A phenylalanine on a target helix, flanked by valine, isoleucine and leucine, marks the greasy middle of this binding site. Beside it lies a loop carrying another phenylalanine, with several arginines nearby. The target is an eCIS core domain-containing protein from Arachidicoccus, possibly just one domain of it, and the binder is a 77-residue miniprotein.

Target sequence: MELVPYTLKDATLKELGKTPAPHKTRIRIRQNSWIAKMACWCIKEKDVAFTLFRTIHLSHSTPRVFLNNQRWVAHELAHVRQFATYGNVKFIFMYLSESFRNGYHNNKWEVEARANEDSVDILQDYYFEYTS

Starting binder: DEDLELLLKIEIEDEDEKVTFYLYRYTYKGKVYIVEVIANDYQLFYIIYNDGEFKAQKGKGPLTEESVKEAVRKAAQ

Predicted complex (target, then binder):
């Protein structure tokens, strides 16, 4: 398994940065994830990222493509932060309740994630790990 | 007259935690309730549907058939 740390600061340390800063939270990336592919079928999209806990599931994009799309990365990290803030079980409950009340697009947790797409601050707290 | 059926169970696990989603159907006082349960070892939440309305409840564990029935009875009040 090959570990590839990636953050904005880790990019400046890539020659020496085999180990990210110890305070950063590890985010796992799963390529070709069956969960993300099932989500593609459910919402009729060609390419999906689906965040559960501290794992970002990719349906079709490679980790490299995903990580080069800063806005997409920030969006999914907002969901990672939501899980971390409220707890995995409670956040799933809150998310589903909100989707019932206001629908998917107007779900306040999705609105929050979209609002964070231009944030550089959220990028600083994480590093990424994936396997081929 | 009262009939509780587990329709679906999905377990989601990463290195830190396992979370389980359950879907039940429960007939109570002539009405059909759909019950979603989100659980881990420490927490239990219900979302209970009947006739286009829903109610959300925090449970205390463990999850049992009786705890699901109690959640519906409370929602039906």
């Amino acid at each position: 398994m090959e570990l590839v740390p990636y953050t904005l600061k880790d990019a400046t340390l890539k020659e020496l940065g085999k180990t990210p800063a110890p305070h950063k939270t590890r985010i796992r990336i799963r390529q070709n994830s069956w969960i993300a592919k099932m989500a593609c079928w459910c919402i009729k999209e060609k390419d999906v990222a689906f965040t559960l806990f501290r794992t970002i599931h990719l349906s079709h994009s490679t980790p490299r493509v995903f990580l080069n799309n800063q806005r997409w990365v920030a969006h999914e990290l907002a969901h990672v932060r939501q899980f971390a803030t409220y707890g995995n079980v409670k956040f799933i409950f809150m998310y589903l309740s909100e989707s019932f009340r206001n629908g998917y697009h107007n779900n306040k947790w999705e609105v929050e994630a979209r609002a964070n797409e231009d944030s550089v601050d959220i990028l600083q707290d994480y590093y990424f790990e994936y396997t081929s | 007259d009262e009939d509780l059926e587990l329709l679906l169970k999905i377990e989601i696990e990463d290195e830190d935690e396992k979370v389980t989603f359950y879907l039940y159907r429960y007939t109570y006082k002539g009405k059909v309730y759909i019950v979603e349960v989100i659980a881990n070892d420490y927490q239990l939440f219900y979302i209970i549907y009947n006739d286009g309305e829903f109610k959300a409840q925090k449970g205390k564990g463990p999850l049992t058939e009786e705890s699901v029935k109690e959640a519906v009875r409370k929602a039906a009040q």

Every structure and every change in binding described here came from computation, not experiment. A script chose the swaps, and each candidate was built from and compared with the best design so far. Swapped residues always belong to the binder, and the residues they touch belong to the target.

## Candidate 1: positions 40 and 46

Asn40Tyr enlarged a loop residue that rested on the target's Val89, and Tyr46Leu replaced a strand 4 ring that grazed Phe93. The candidate ranked lower, with no reliable pose from which to read contacts. Tyrosine may have been too bulky for the loop, though either swap could have been responsible.

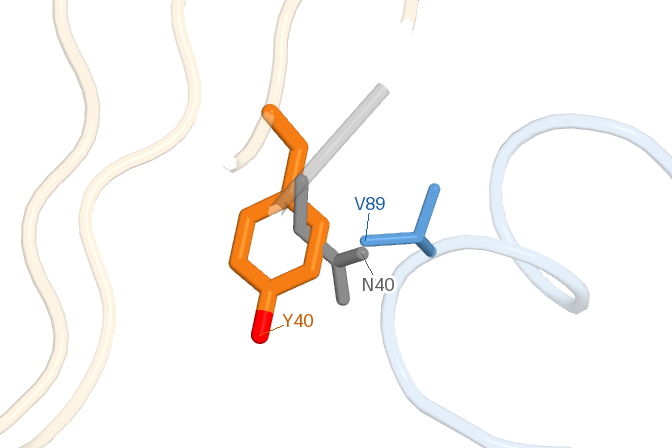
Asn40Tyr near Val89, with the old side chain gray, the new one orange and the target's residues blue. These views use one predicted model apiece and draw its polar contacts as dashes; the text goes by what most predictions agree on, which may be fewer bonds.

## Candidate 2: positions 46 and 49

Tyr46Phe removed the hydroxyl from the ring grazing Phe93, while Tyr49Asp replaced a strand 4 ring lying against the target's Phe100. Binding was predicted to be weaker, and the binder's placement was uncertain. A charge beside a nonpolar ring seemed the likelier problem.

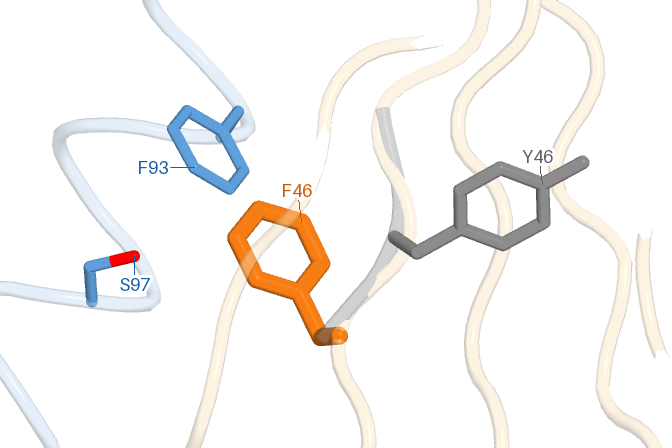
Tyr46Phe overlaid on the earlier pose, with the target's Phe93 and Ser97.

## Candidate 3: positions 21 and 54

Phe21Arg changed a strand 2 residue that brushed the target's Leu96, and Phe54Met changed one on strand 5 that leaned on Phe100 and Arg101. This pair ranked lower and yielded no trustworthy complex. Arginine may have been a poor neighbor for the greasy helix face.

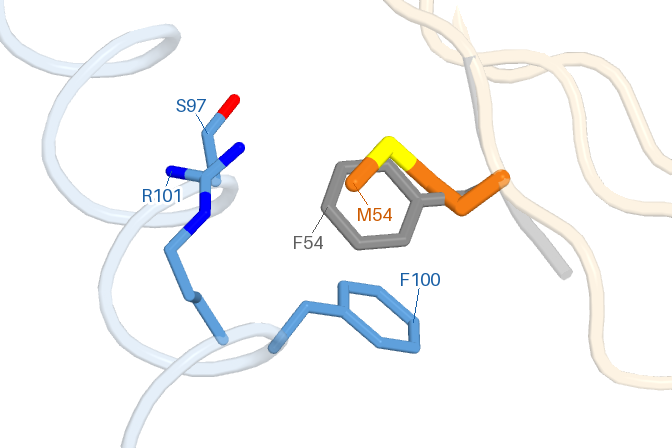
Phe54Met overlaid on the earlier pose, with the target's Ser97, Phe100 and Arg101.

## Candidate 4: positions 40 and 54

Asn40Ile altered the contact with Val89, and Phe54Pro the one with Phe100 and Arg101. The candidate was predicted to bind more weakly, without a dependable pose. Proline lacks a backbone NH and fits strands poorly, so it may have distorted strand 5.

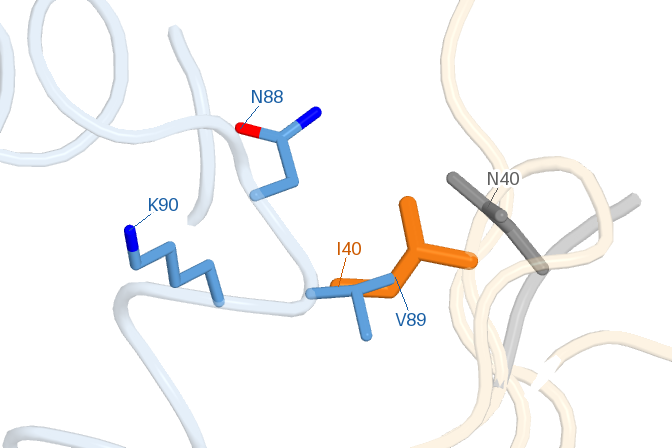
Asn40Ile overlaid on the earlier pose, with the target's Asn88, Val89 and Lys90.

## Candidate 5: positions 14 and 17

Asp14Glu lengthened a strand 1 acid that touched the target's Phe53. Glu17Trp replaced a strand 2 acid hydrogen-bonded to Asn88. The ranking was about unchanged, and neither swap was kept.

Glu14 formed salt bridges with Arg28 and Arg30, Trp17 settled against Leu52 and Phe53, and the binder's Val19 reached Ile92. However, the Asn88 bond disappeared, and the binder's Ile12 and Val19 both left Phe53. Gains and losses apparently canceled.

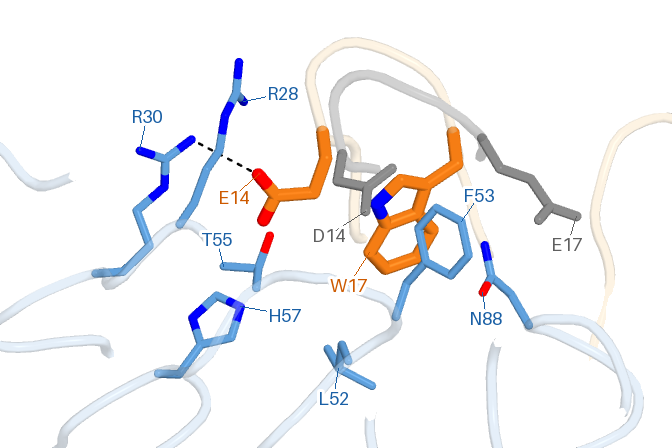
Asp14Glu and Glu17Trp among the target's Arg28, Arg30, Leu52, Phe53 and Asn88.

## Candidate 6: positions 14 and 17

Asp14Asn neutralized the acid beside Phe53, and Glu17Met replaced the partner of Asn88. The result ranked lower, and no pose could be trusted. Removing two negative charges near the target's arginines may have reduced the attraction.

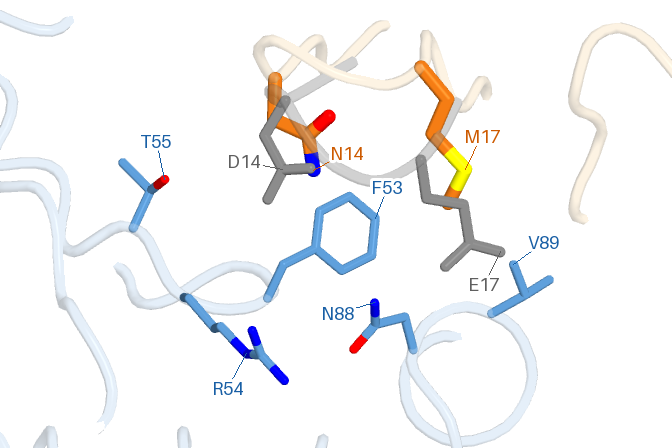
Asp14Asn and Glu17Met near the target's Phe53, Arg54 and Asn88.

## Candidate 7: positions 15 and 19

Glu15Leu replaced a loop acid paired with the target's Arg26. Val19Thr put a hydroxyl on a strand 2 residue nestled against Phe53 and Val89. Weaker binding was predicted, with the arrangement unresolved. Each swap plausibly mismatched its surroundings, one greasy beside a charge and the other polar beside grease.

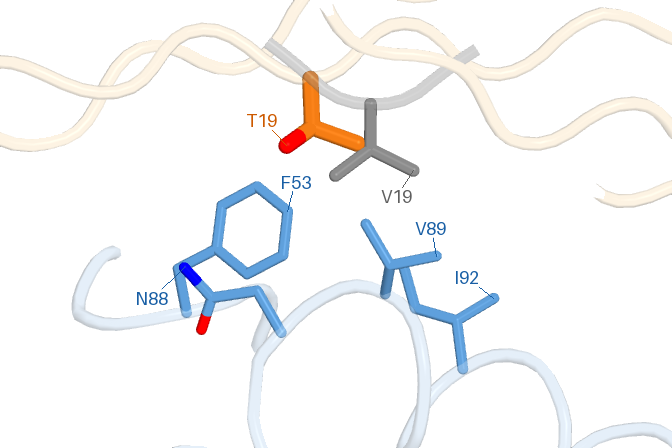
Val19Thr with the target's Phe53, Val89 and Ile92.

## Candidate 8: positions 14 and 45

Asp14Glu, beside Phe53, was now joined by Phe45Leu, which replaced a strand 4 ring covering Val89 and Phe93. The candidate ranked lower and had no convincing pose. Since Glu14 had been tolerated in candidate 5, leucine might have covered the helix poorly, although the swaps were not tested separately.

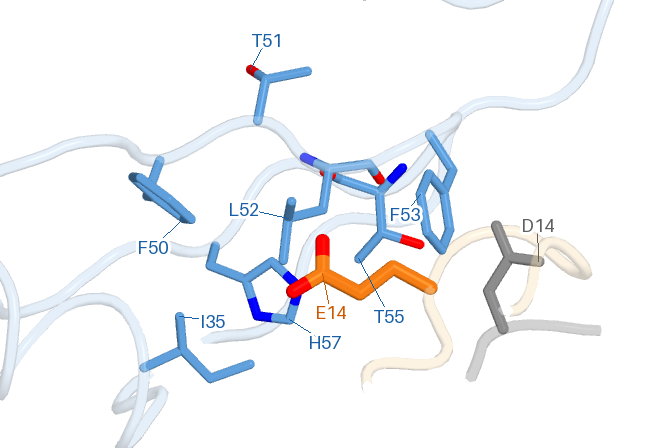
Asp14Glu overlaid on the earlier pose, near the target's Leu52, Phe53 and Thr55.

## Candidate 9: positions 16 and 36

Asp16His changed a loop residue salt-bridged to the target's Arg54, and Glu36Gln one on strand 3 that skimmed Leu96. This design was predicted to bind more weakly, and its position on the target was unclear. Losing the salt bridge was a plausible cause.

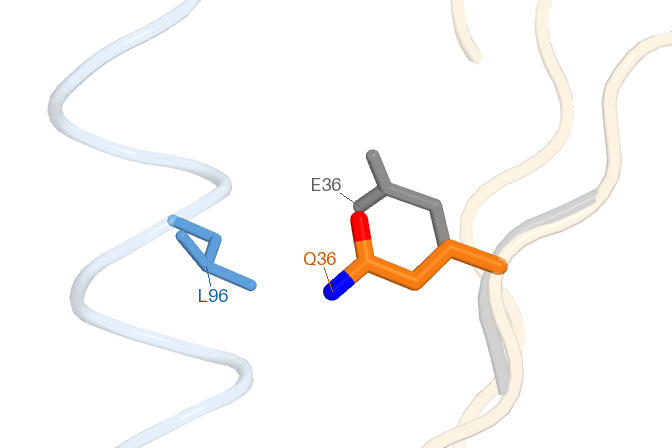
Glu36Gln overlaid on the earlier pose, beside the target's Leu96.

## Candidate 10: positions 17 and 45

Glu17Asp shortened the acid bonded to Asn88, and Phe45Tyr added a hydroxyl to the ring over Val89 and Phe93. The candidate was predicted to bind more tightly and became the best design so far, carrying both swaps forward.

Asp17 kept the Asn88 hydrogen bond and also touched Phe53, while Tyr45 added Lys90 to its contacts. The binder's Asp14, Glu15 and Asp16 all gained contacts with the target's Arg28, the two aspartates through salt bridges. The shorter acid may have helped seat this loop, but the credit belonged to the pair.

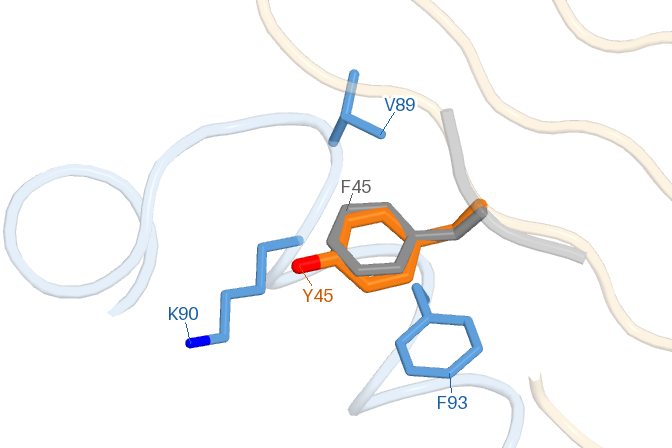
Phe45Tyr with the target's Val89, Lys90 and Phe93.

## Candidate 11: positions 15 and 38

Glu15Ile replaced an acid now bridging Arg26 and Arg28. Ile38Val trimmed a strand 3 residue touching Val89, Ile92 and Phe93. Together they ranked lower.

Ile15 still touched Arg28 but could form neither salt bridge, and Val38 no longer reached Phe93. The binder's Asp16 also lost its Arg28 bridge, although Asp14 gained a hydrogen bond to the target's Arg54 backbone. As in candidate 7, a greasy residue at position 15 probably suited the arginines poorly.

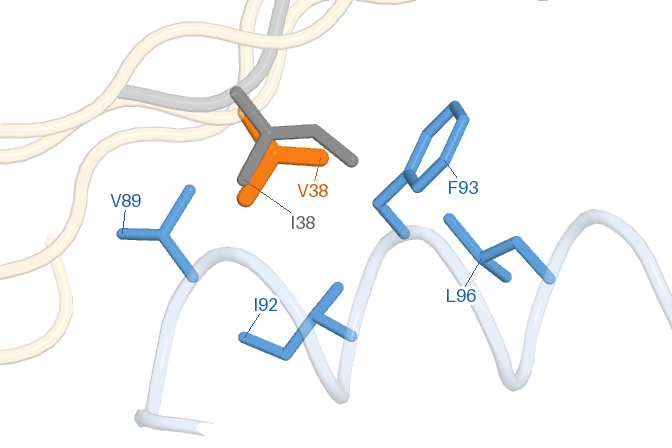
Ile38Val with the target's Val89, Ile92, Phe93 and Leu96.

## Candidate 12: positions 14 and 54

Asp14Ser replaced a residue that bridged Arg28, touched Phe53 and hydrogen-bonded to Thr55. Phe54Arg replaced the ring against Ser97, Phe100 and Arg101. Predicted binding was far weaker, and no credible pose emerged. The pair likely removed an attraction at one end of the site and added repulsion from the target's Arg101 at the other.

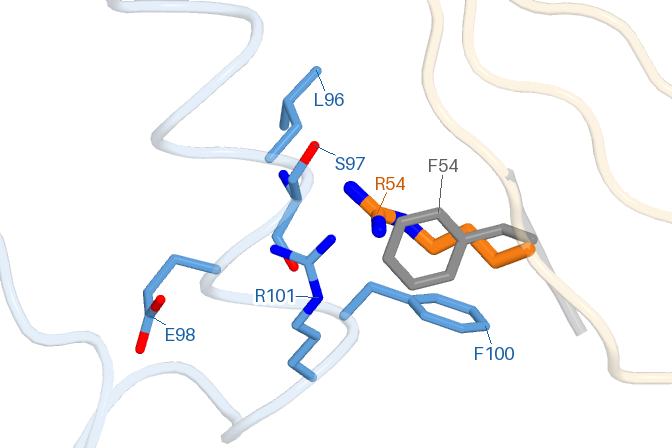
Phe54Arg overlaid on the earlier pose, with the target's Ser97, Phe100 and Arg101.

## Candidate 13: positions 38 and 56

Ile38Val again shortened the residue against Val89, Ile92 and Phe93, this time with Ala56Gly, which removed a strand 5 methyl group touching Phe93. The candidate ranked far higher, and both swaps entered the best design so far.

Val38 held Val89 and Ile92, Gly56 only grazed Phe93, and the binder's Asp16 gained contact with Phe53. These contacts did not readily explain so large a gain. Smaller side chains perhaps gave Phe93 room, though candidate 11 showed that Val38 did not guarantee improvement.

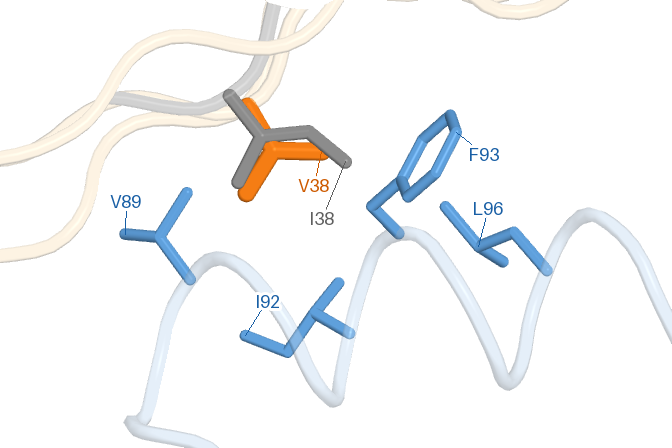
Ile38Val beside the target's Val89, Ile92 and Phe93.

## Candidate 14: positions 17 and 49

Asp17Glu restored the longer acid where aspartate touched Phe53 and bonded to Asn88. Tyr49Ile replaced the ring against Phe100. The design was predicted to bind more weakly.

Ile49 still met Phe100, and Glu17 kept Asn88 but lost Phe53. The binder's Ile12 picked up Phe53, while Asp16 lost it, along with its packing and backbone hydrogen bond to Arg54. This supported the idea that the shorter acid seated the loop better, without proving it.

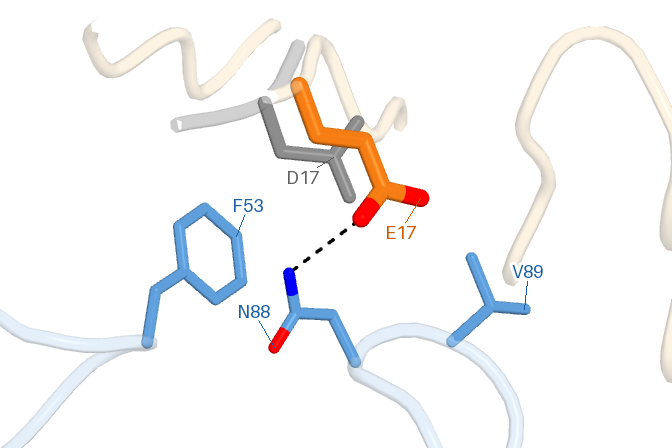
Asp17Glu with the target's Phe53, Asn88 and Val89.

## Candidate 15: positions 36 and 54

Glu36Val replaced the acid skimming Leu96, and Phe54Val shrank the residue against Ser97, Phe100 and Arg101. Tighter binding was predicted, making this the best design so far with both swaps retained.

Both valines touched the target's Phe100, and Val54 also lay against Arg101 and made a backbone hydrogen bond to it. The binder's Ile47 gained Phe100 and its Phe21 gained Ile92, while Tyr49 slipped away from Phe100 and Gln43 lost a bond to the Lys90 backbone. Valine is compact and favors strands more strongly than the methionine, proline and arginine tried at position 54, which may have helped the sheet fit around Phe100.

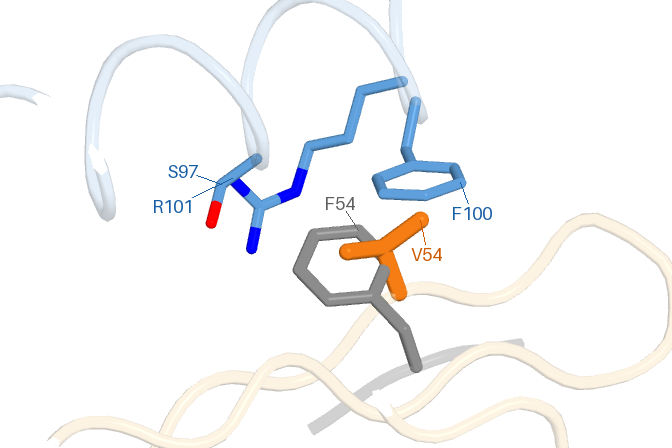
Phe54Val with the target's Ser97, Phe100 and Arg101.

## Candidate 16: positions 12 and 45

Ile12Leu reshaped a strand 1 residue touching Ile35 and Leu52, and Tyr45Trp enlarged the ring over Val89, Lys90 and Phe93. The ranking fell. Leu12 kept its partners and added Trp34, but Trp45 lost Val89, suggesting that the larger ring fitted the helix less well.

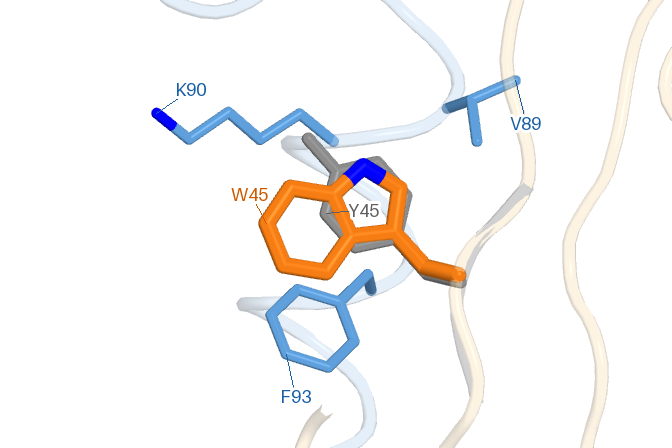
Tyr45Trp with the target's Val89, Lys90 and Phe93.

## Candidate 17: positions 39 and 49

Ala39Met enlarged a strand 3 residue that just brushed Val89, and Tyr49Asp replaced a ring now only grazing Phe100. The candidate was predicted to bind far more weakly.

The binder adopted a different pose, in which Met39 had no stable partner and Asp49 merely brushed Phe53. Such light original contacts hardly explained the loss, so the swaps may have disturbed the binder's own sheet.

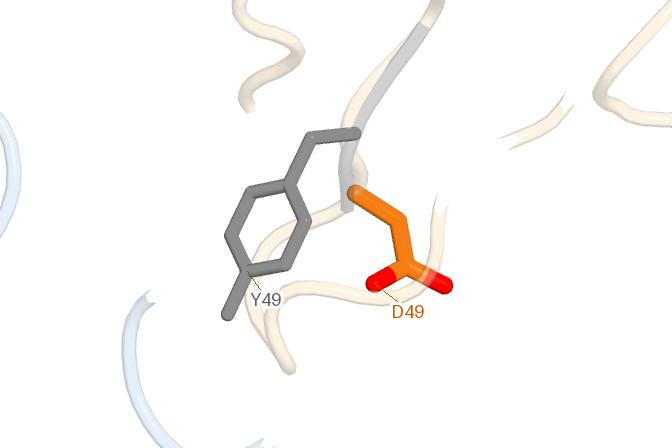
Tyr49Asp with the old binder overlaid on the new pose and no target residue near enough to draw.

## Candidate 18: positions 45 and 46

Tyr45Met replaced the ring over Val89, Lys90 and Phe93, and Tyr46Val its neighbor grazing Phe93. Predicted binding stayed about level, and the swaps were not adopted.

Met45 kept Val89 and Phe93 but lost Lys90, and Val46 still grazed Phe93. The binder's Tyr49 regained Phe100 and its Val54 reached Ser97. A flexible nonpolar chain could apparently stand in for the ring here.

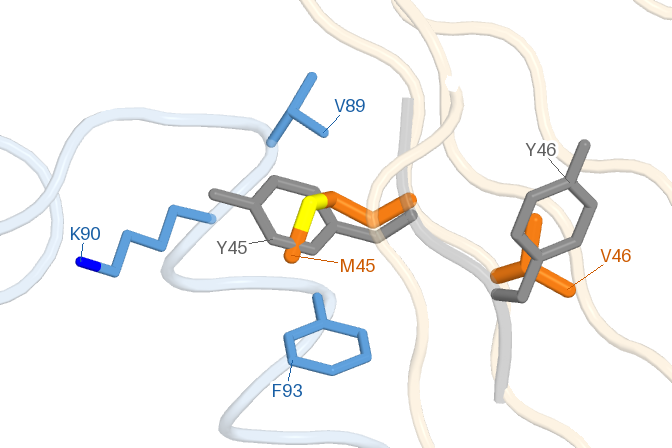
Tyr45Met and Tyr46Val with the target's Val89, Lys90 and Phe93.

## What the target wants from a binder

Candidate 15 was the best overall, ranking far higher than the start with a confidently predicted interface. It carried Glu17Asp, Glu36Val, Ile38Val, Phe45Tyr, Phe54Val and Ala56Gly.

Final binder: DEDLELLLKIEIEDEDDKVTFYLYRYTYKGKVYIVVVVANDYQLYYIIYNDGEVKGQKGKGPLTEESVKEAVRKAAQ

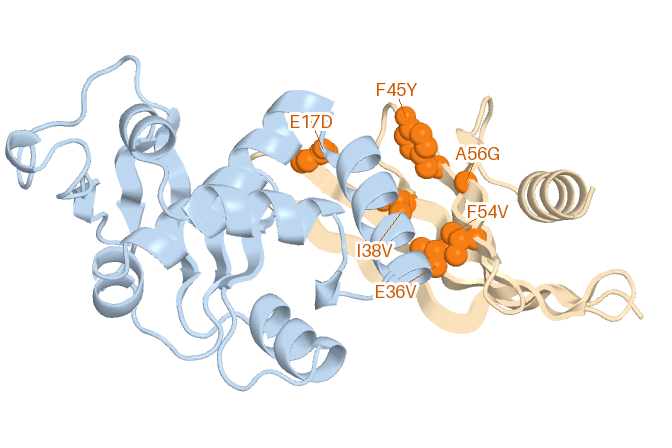
The final complex, with the target pale blue, the binder pale orange and side chains that differ from the start as orange spheres.

The predictions favored an acidic stretch at binder positions 14 to 17, facing the target's Arg26, Arg28, Arg54 and Asn88, with aspartate at 17. They also favored a largely nonpolar sheet against the target's helix: the binder's Val19, Phe21, Val38, Tyr45 and Ile47 covered the patch from Val89 to Leu96, while its Ile12 met Ile35 and Leu52. Compact residues did well near the target's Phe93 and Phe100, with valine at binder positions 36, 38 and 54 and glycine at 56. Position 45 suited tyrosine and tolerated methionine.

The predictions argued against neutralizing binder positions 14 to 16, placing charges at 21, 49 or 54, putting proline in strand 5, or using tryptophan at 45. Because every swap came with a partner, each of these preferences remained an inference from pairs.